Substitutions in a nanobody against phosphoenolpyruvate--glycerone phosphotransferase

The target is phosphoenolpyruvate--glycerone phosphotransferase from the Terrabacteria group: MSVGIVLVSHSAQLAAGVLEVAQQMAPGVRIVAAGGMEDGGIGTSFDTITAAVQQADDGDGDGVVLLYDLGSGYLTTETAVEFLEPELGERVTIVDTPFVEGAVSAALTASFGADRKAVVSAALEARTANGPGGVRSVDEM

The starting nanobody, numbered sequentially along its chain, is: QLQLVESGGGLVQAGGSMRLSCAASRNIGSYVTGWHRQAPGKQRELVAKIGLGLTAYADSVKGRFTISRDNTKNTVYLQMNSLKVEDTAVYYCAAQKIFLFLSYWGQGTQVTVSS

All structures and binding changes here are computed predictions, not measurements.

What does V32S, in the binder's CDR1 loop, do to the starting design? It is predicted to impair binding severely. Val32 rests against Leu108 on a target helix, whereas the serine mutant cannot be placed on the target with confidence. A small polar side chain is probably a poor partner for that leucine. The starting design remains the parent, the design from which the next mutant is made.

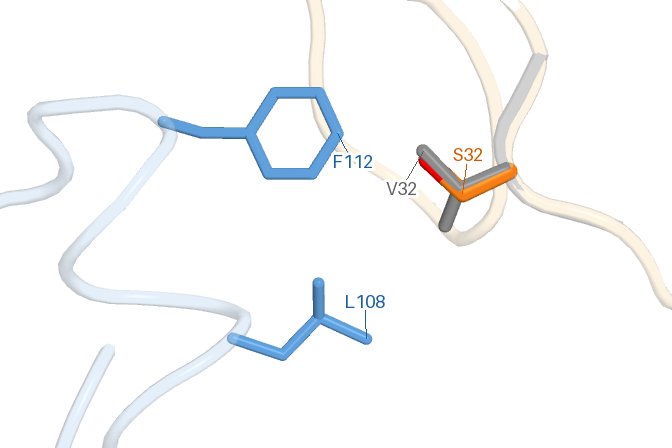
V32S overlaid on the parent's pose, with the old side chain gray, the new one orange, and target Leu108 and Phe112 blue. These views use one predicted model apiece and draw its polar contacts as dashes; the text follows the consensus of the predictions, so the two can differ.

How does Q96Y, in CDR3, fare? The predicted effect is strongly negative. The parent's Gln96 lies against target Met25, but with tyrosine no reliable binding arrangement emerges. A rigid ring may not fit where the slender, flexible glutamine does, and Gln96 stays.

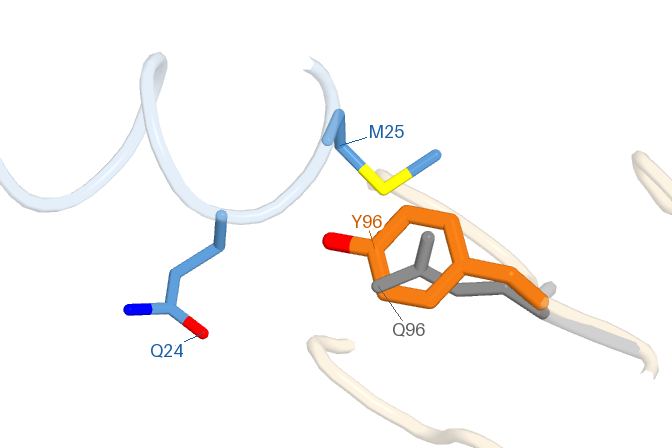
Q96Y superimposed on the parent's pose, beside target Gln24 and Met25.

What follows from G29V in CDR1? Predicted binding is essentially unchanged. Neither glycine nor valine makes lasting contact with the target, so the added hydrophobic surface seems to have nothing to meet. The substitution is not kept.

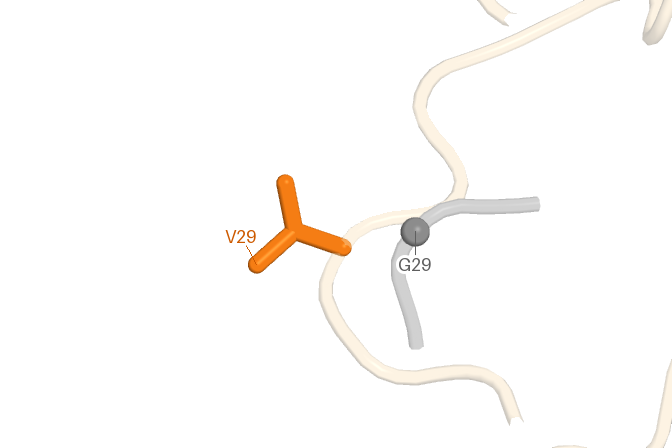
G29V, with no target residue near enough to be drawn.

What happens with the same exchange in CDR2, G51V? It is predicted to impair binding greatly. Gly51 only grazes target Phe112, yet the valine mutant has no dependable modelled complex. Valine branches right next to the backbone, which may crowd its surroundings or strain the loop. The parent is retained.

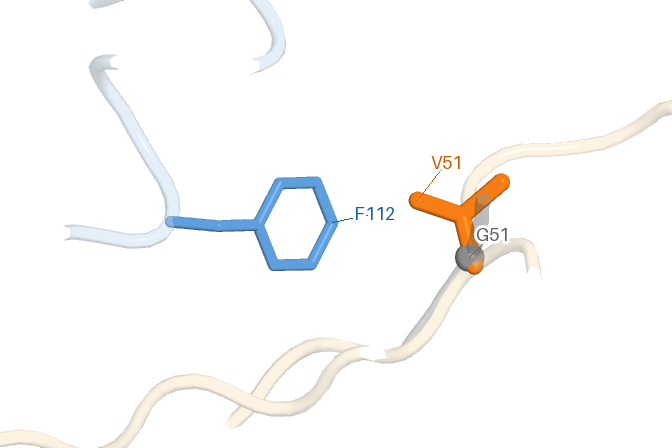
G51V laid onto the parent's pose, next to target Phe112.

How does G51Y compare with the parent? The predicted effect is positive. Where glycine hardly reaches the target, Tyr51 lies against both Leu108 and Phe112. Elsewhere in the binder, Ile98 gains contact with target Val104, and Leu52 loses contact with target Leu108. Tyrosine branches farther from the backbone than valine, and its flat ring plausibly reaches out to cover this hydrophobic patch. This mutant becomes the parent.

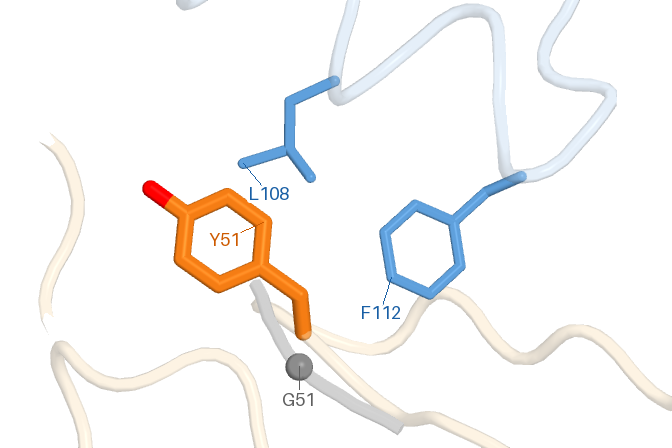
G51Y with target Leu108 and Phe112.

What is the effect of I98V in CDR3? It is predicted to be about neutral. Ile98 touches target Val104 and Leu108, while valine, one carbon smaller, keeps only Leu108. The reach from this position to Val104 therefore appears dispensable. The parent keeps Ile98.

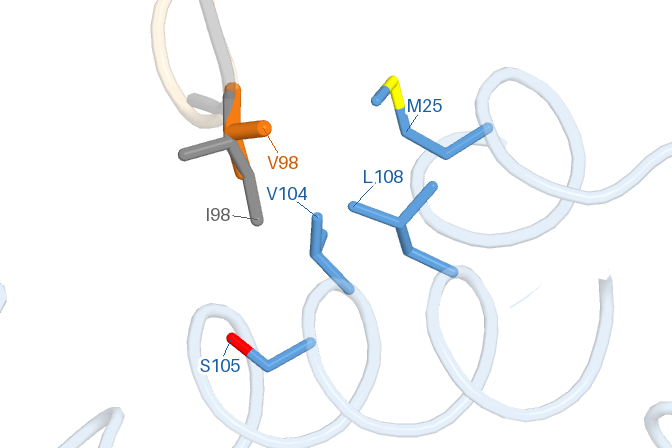
I98V among target Met25, Val104, Ser105 and Leu108.

What about L52K+I98V, which adds a CDR2 substitution to that one? The pair is predicted to improve binding. Leu52 has no steady partner in the parent, whereas Lys52 brushes target Glu125. Val98 meets target Met25 and Leu108, where isoleucine meets Val104 and Leu108. Since I98V alone is neutral, the gain seems to need the lysine, perhaps because it brings a positive charge near the glutamate, though the two substitutions may act together. Both are carried forward.

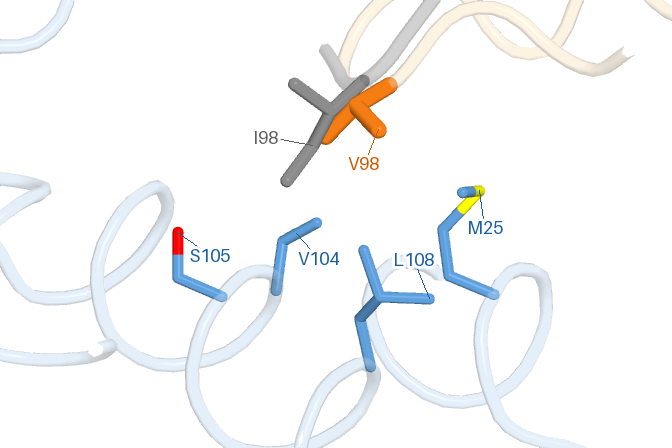
The I98V part of L52K+I98V, with target Met25, Val104, Ser105 and Leu108.

How does the new parent respond to L54M in CDR2? Predicted binding stays about level. Met54 preserves the leucine's contact with target Phe112 and also reaches Thr109, while binder Val98 loses touch with target Met25. The gain and loss may offset each other, or both may be minor. Leu54 stays.

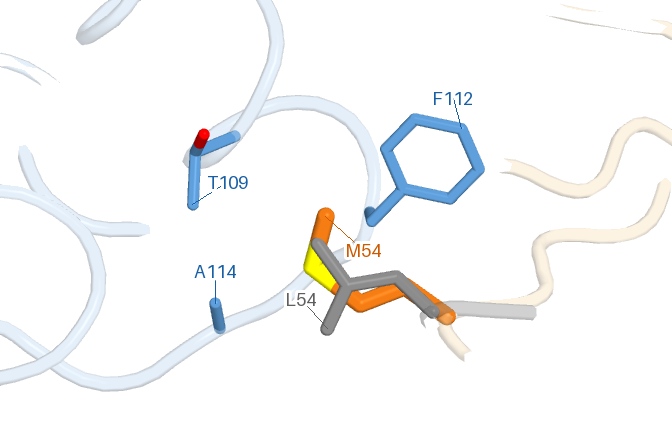
L54M near target Thr109, Phe112 and Ala114.

What does L100S do in CDR3? It is predicted to improve binding. Leu100 only skims target Pro132, and Ser100 has no consistent target contact, so the contacts do not explain the gain. A small polar residue might better suit an exposed spot in the loop, but that is conjecture. The parent now carries Ser100.

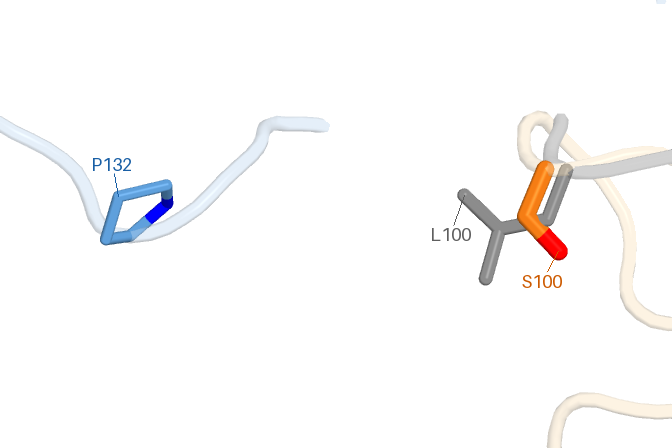
L100S beside target Pro132.

What comes of K52N+F99I, spanning CDR2 and CDR3? The predicted effect is large and negative. Asn52 still brushes target Glu125 but has no charge to offer it. Phe99 in the parent nestles against target Glu101, Val104 and Ala129, while Ile99 merely grazes Asn130. Losing the broad aromatic ring is a plausible cause, although neither substitution is tested alone. Both are discarded.

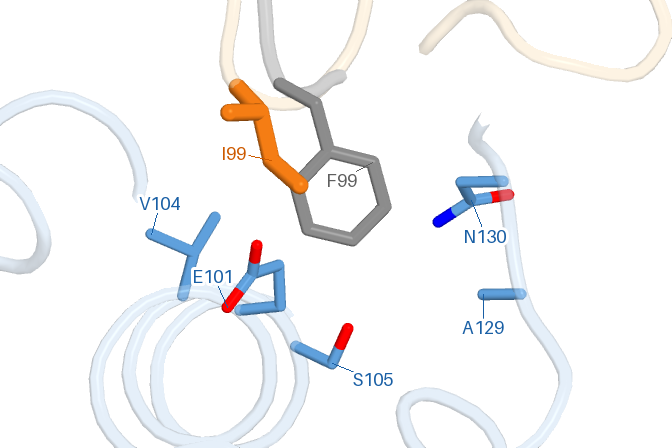
The F99I part of K52N+F99I, with target Glu101, Val104, Ser105, Ala129 and Asn130.

Where does G29A, in CDR1, leave the design? It makes no appreciable difference to predicted binding. Alanine, like glycine and valine, finds no steady partner on the target, which suggests that this position lies outside the interface. Gly29 is retained.

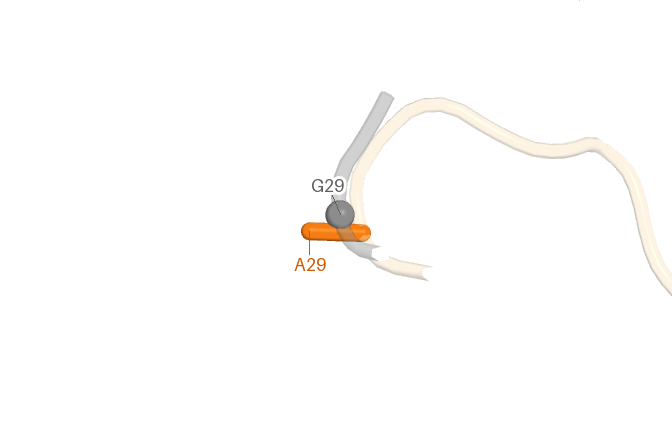
G29A, with no target residue within drawing range.

How does Q96L in CDR3 turn out? It is predicted to impair binding. Leu96 still lies against target Met25, and binder Lys52 even gains a salt bridge to target Glu125, so the contacts do not account for the decline. With both tyrosine and leucine doing worse, the site may prefer glutamine's slim shape or polar tip, despite its hydrophobic neighbour. The parent stands.

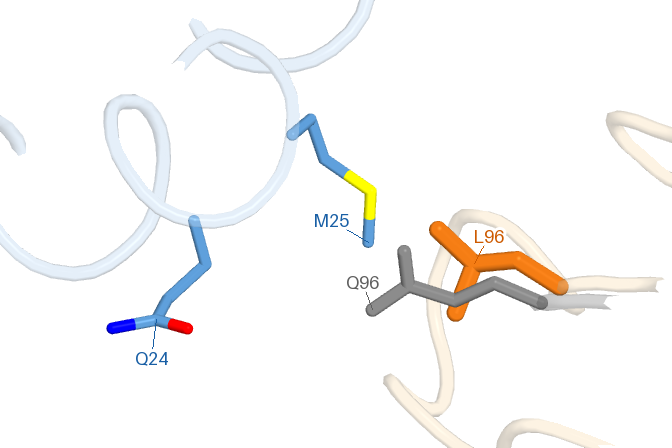
Q96L next to target Gln24 and Met25.

What happens when A56W puts a large ring into CDR2? The predicted effect is neutral. Alanine and tryptophan both touch target Phe112, and the larger residue picks up no new partner. There appears to be room here but no reward for filling it, and Ala56 stays.

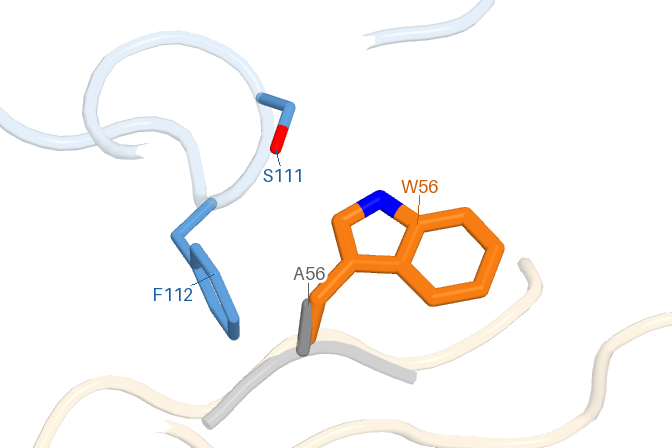
A56W with target Ser111 and Phe112.

And when V98F puts a ring into CDR3? The predicted effect is negative. Val98 contacts target Leu108 in the current parent, and Phe98 adds Val104 and Ser105. Touching more of the helix need not mean fitting it better: the ring may crowd a space that suits valine or isoleucine. Val98 is kept.

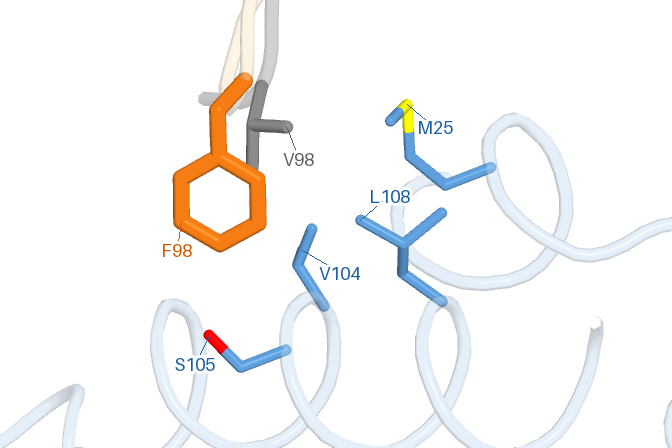
V98F among target Met25, Val104, Ser105 and Leu108.

How does the CDR3 double mutant V98T+F101E fare? It is predicted to impair binding sharply. Thr98 meets target Met25 in place of Leu108. The binder's Phe101 spans target Val21, Gln24, Met25 and Val104, but the glutamate replacing it makes only glancing contact with Gln24. A charge probably suits this largely hydrophobic patch poorly, though the polar threonine may share the responsibility. Neither is adopted.

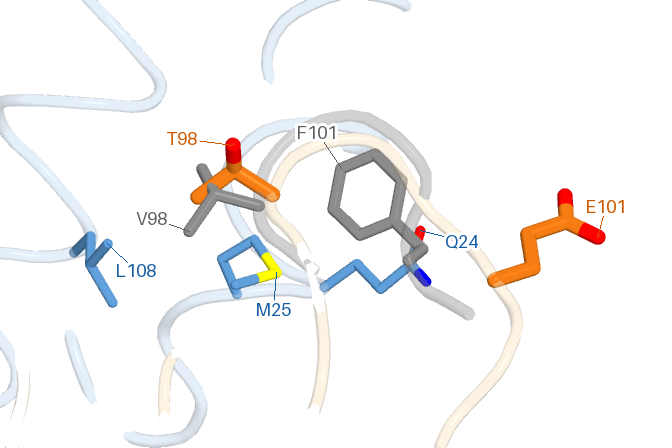
V98T+F101E, with the parent laid onto the mutant's pose, near target Gln24, Met25 and Leu108.

What is the result of K49V in CDR2? The predicted effect is strongly negative. Lys49 forms a hydrogen bond to target Ser111 and lies against Phe112, while the mutant settles into no trustworthy position. Valine's side chain cannot make that bond and is probably too short to replace the lysine's hydrocarbon stem against the ring. Lys49 remains.

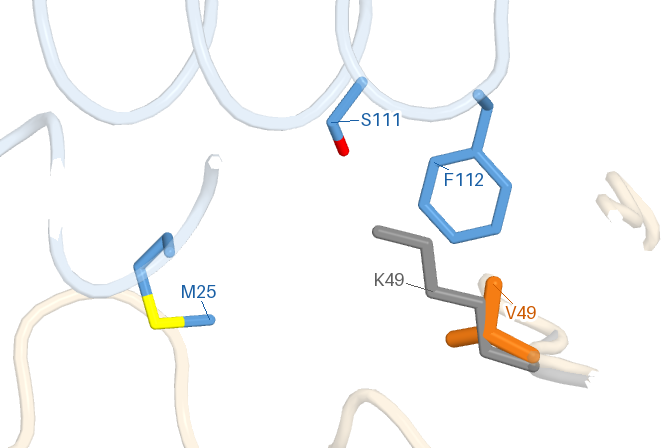
K49V overlaid on the parent's pose, with target Met25, Ser111 and Phe112.

What does Y51I+L54E, with both substitutions in CDR2, bring? It is predicted to impair binding severely. In the parent, Tyr51 covers target Leu108 and Phe112, and Leu54 also leans on Phe112. The mutant's placement is too uncertain to assign contacts. Isoleucine branches near the backbone, as valine does in G51V, and glutamate brings a charge to a hydrophobic contact. Either or both could be responsible, and the parent is unchanged.

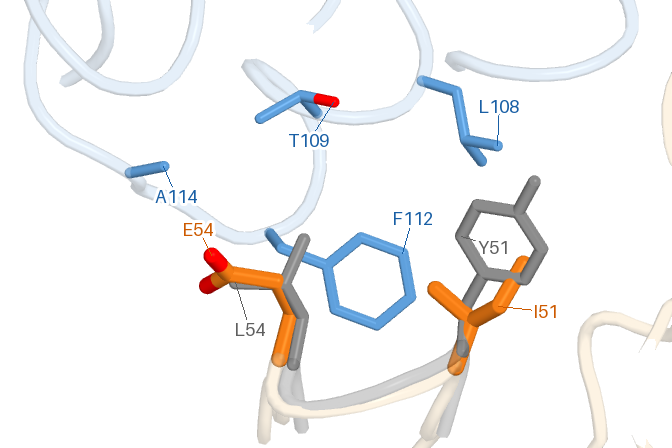
Y51I+L54E with target Leu108, Thr109, Phe112 and Ala114.

How does K49F+F101Y, in CDR2 and CDR3, compare with the parent? The predicted effect is heavily negative, and no convincing complex is modelled. Phenylalanine cannot reproduce the hydrogen bond from Lys49 to target Ser111, and Tyr101 adds a hydroxyl to a ring that otherwise sits against target Val21, Gln24, Met25 and Val104. K49V suggests that losing the lysine could be enough, so the effect of F101Y alone is unknown. The pair is dropped.

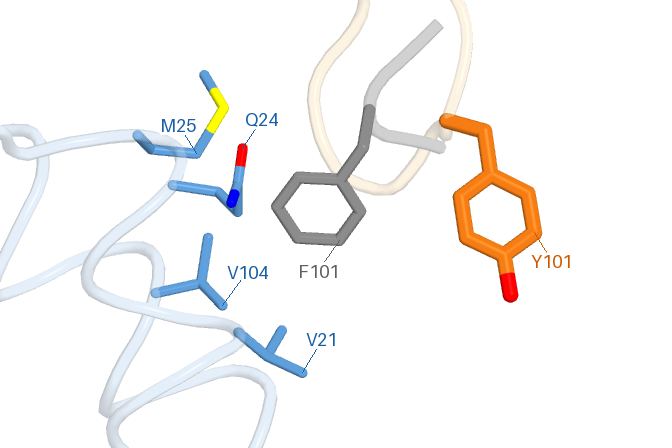
The F101Y part of K49F+F101Y on the parent's pose, with target Val21, Gln24, Met25 and Val104.

The best design overall carries G51Y+L52K+I98V+L100S and is predicted to bind far better than the starting nanobody, with moderate confidence in its modelled interface. Its sequence is: QLQLVESGGGLVQAGGSMRLSCAASRNIGSYVTGWHRQAPGKQRELVAKIYKGLTAYADSVKGRFTISRDNTKNTVYLQMNSLKVEDTAVYYCAAQKVFSFLSYWGQGTQVTVSS

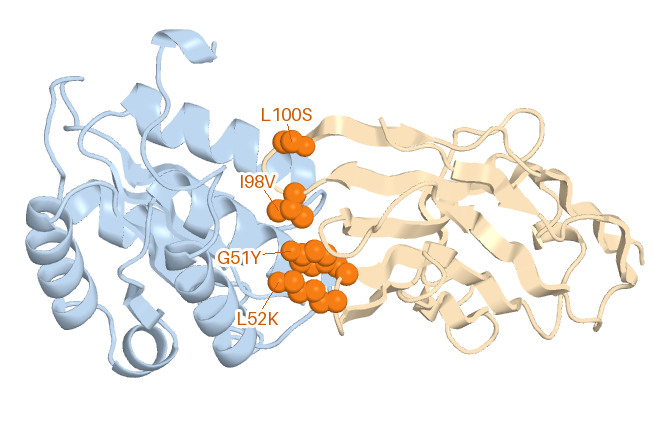
The whole final complex, with the target pale blue, the binder pale orange and the side chains that differ from the start as orange spheres.

The predictions favor a binder that covers two neighbouring, mostly hydrophobic patches on the target's helices. Around target Leu108 and Phe112, they favor a small hydrophobic residue at binder position 32, tyrosine at 51, leucine or methionine at 54, and valine or isoleucine at 98, together with Lys49 for its hydrogen bond to target Ser111. Around target Met25 and Val104, they favor the binder's Gln96 and apparently the rings of Phe99 and Phe101, although those rings are replaced only in double mutants. At the rim, serine is preferred to leucine at binder position 100, and Lys52, near target Glu125, is favored in company with Val98.

The predictions argue against replacing Lys49 and against serine at 32, valine at 51, tyrosine or leucine at 96, and phenylalanine at 98. Isoleucine at 51 and glutamate at 54 or 101 are also suspect, on the weaker evidence of paired substitutions. Extra bulk at 29 or 56 is tolerated but brings no predicted gain.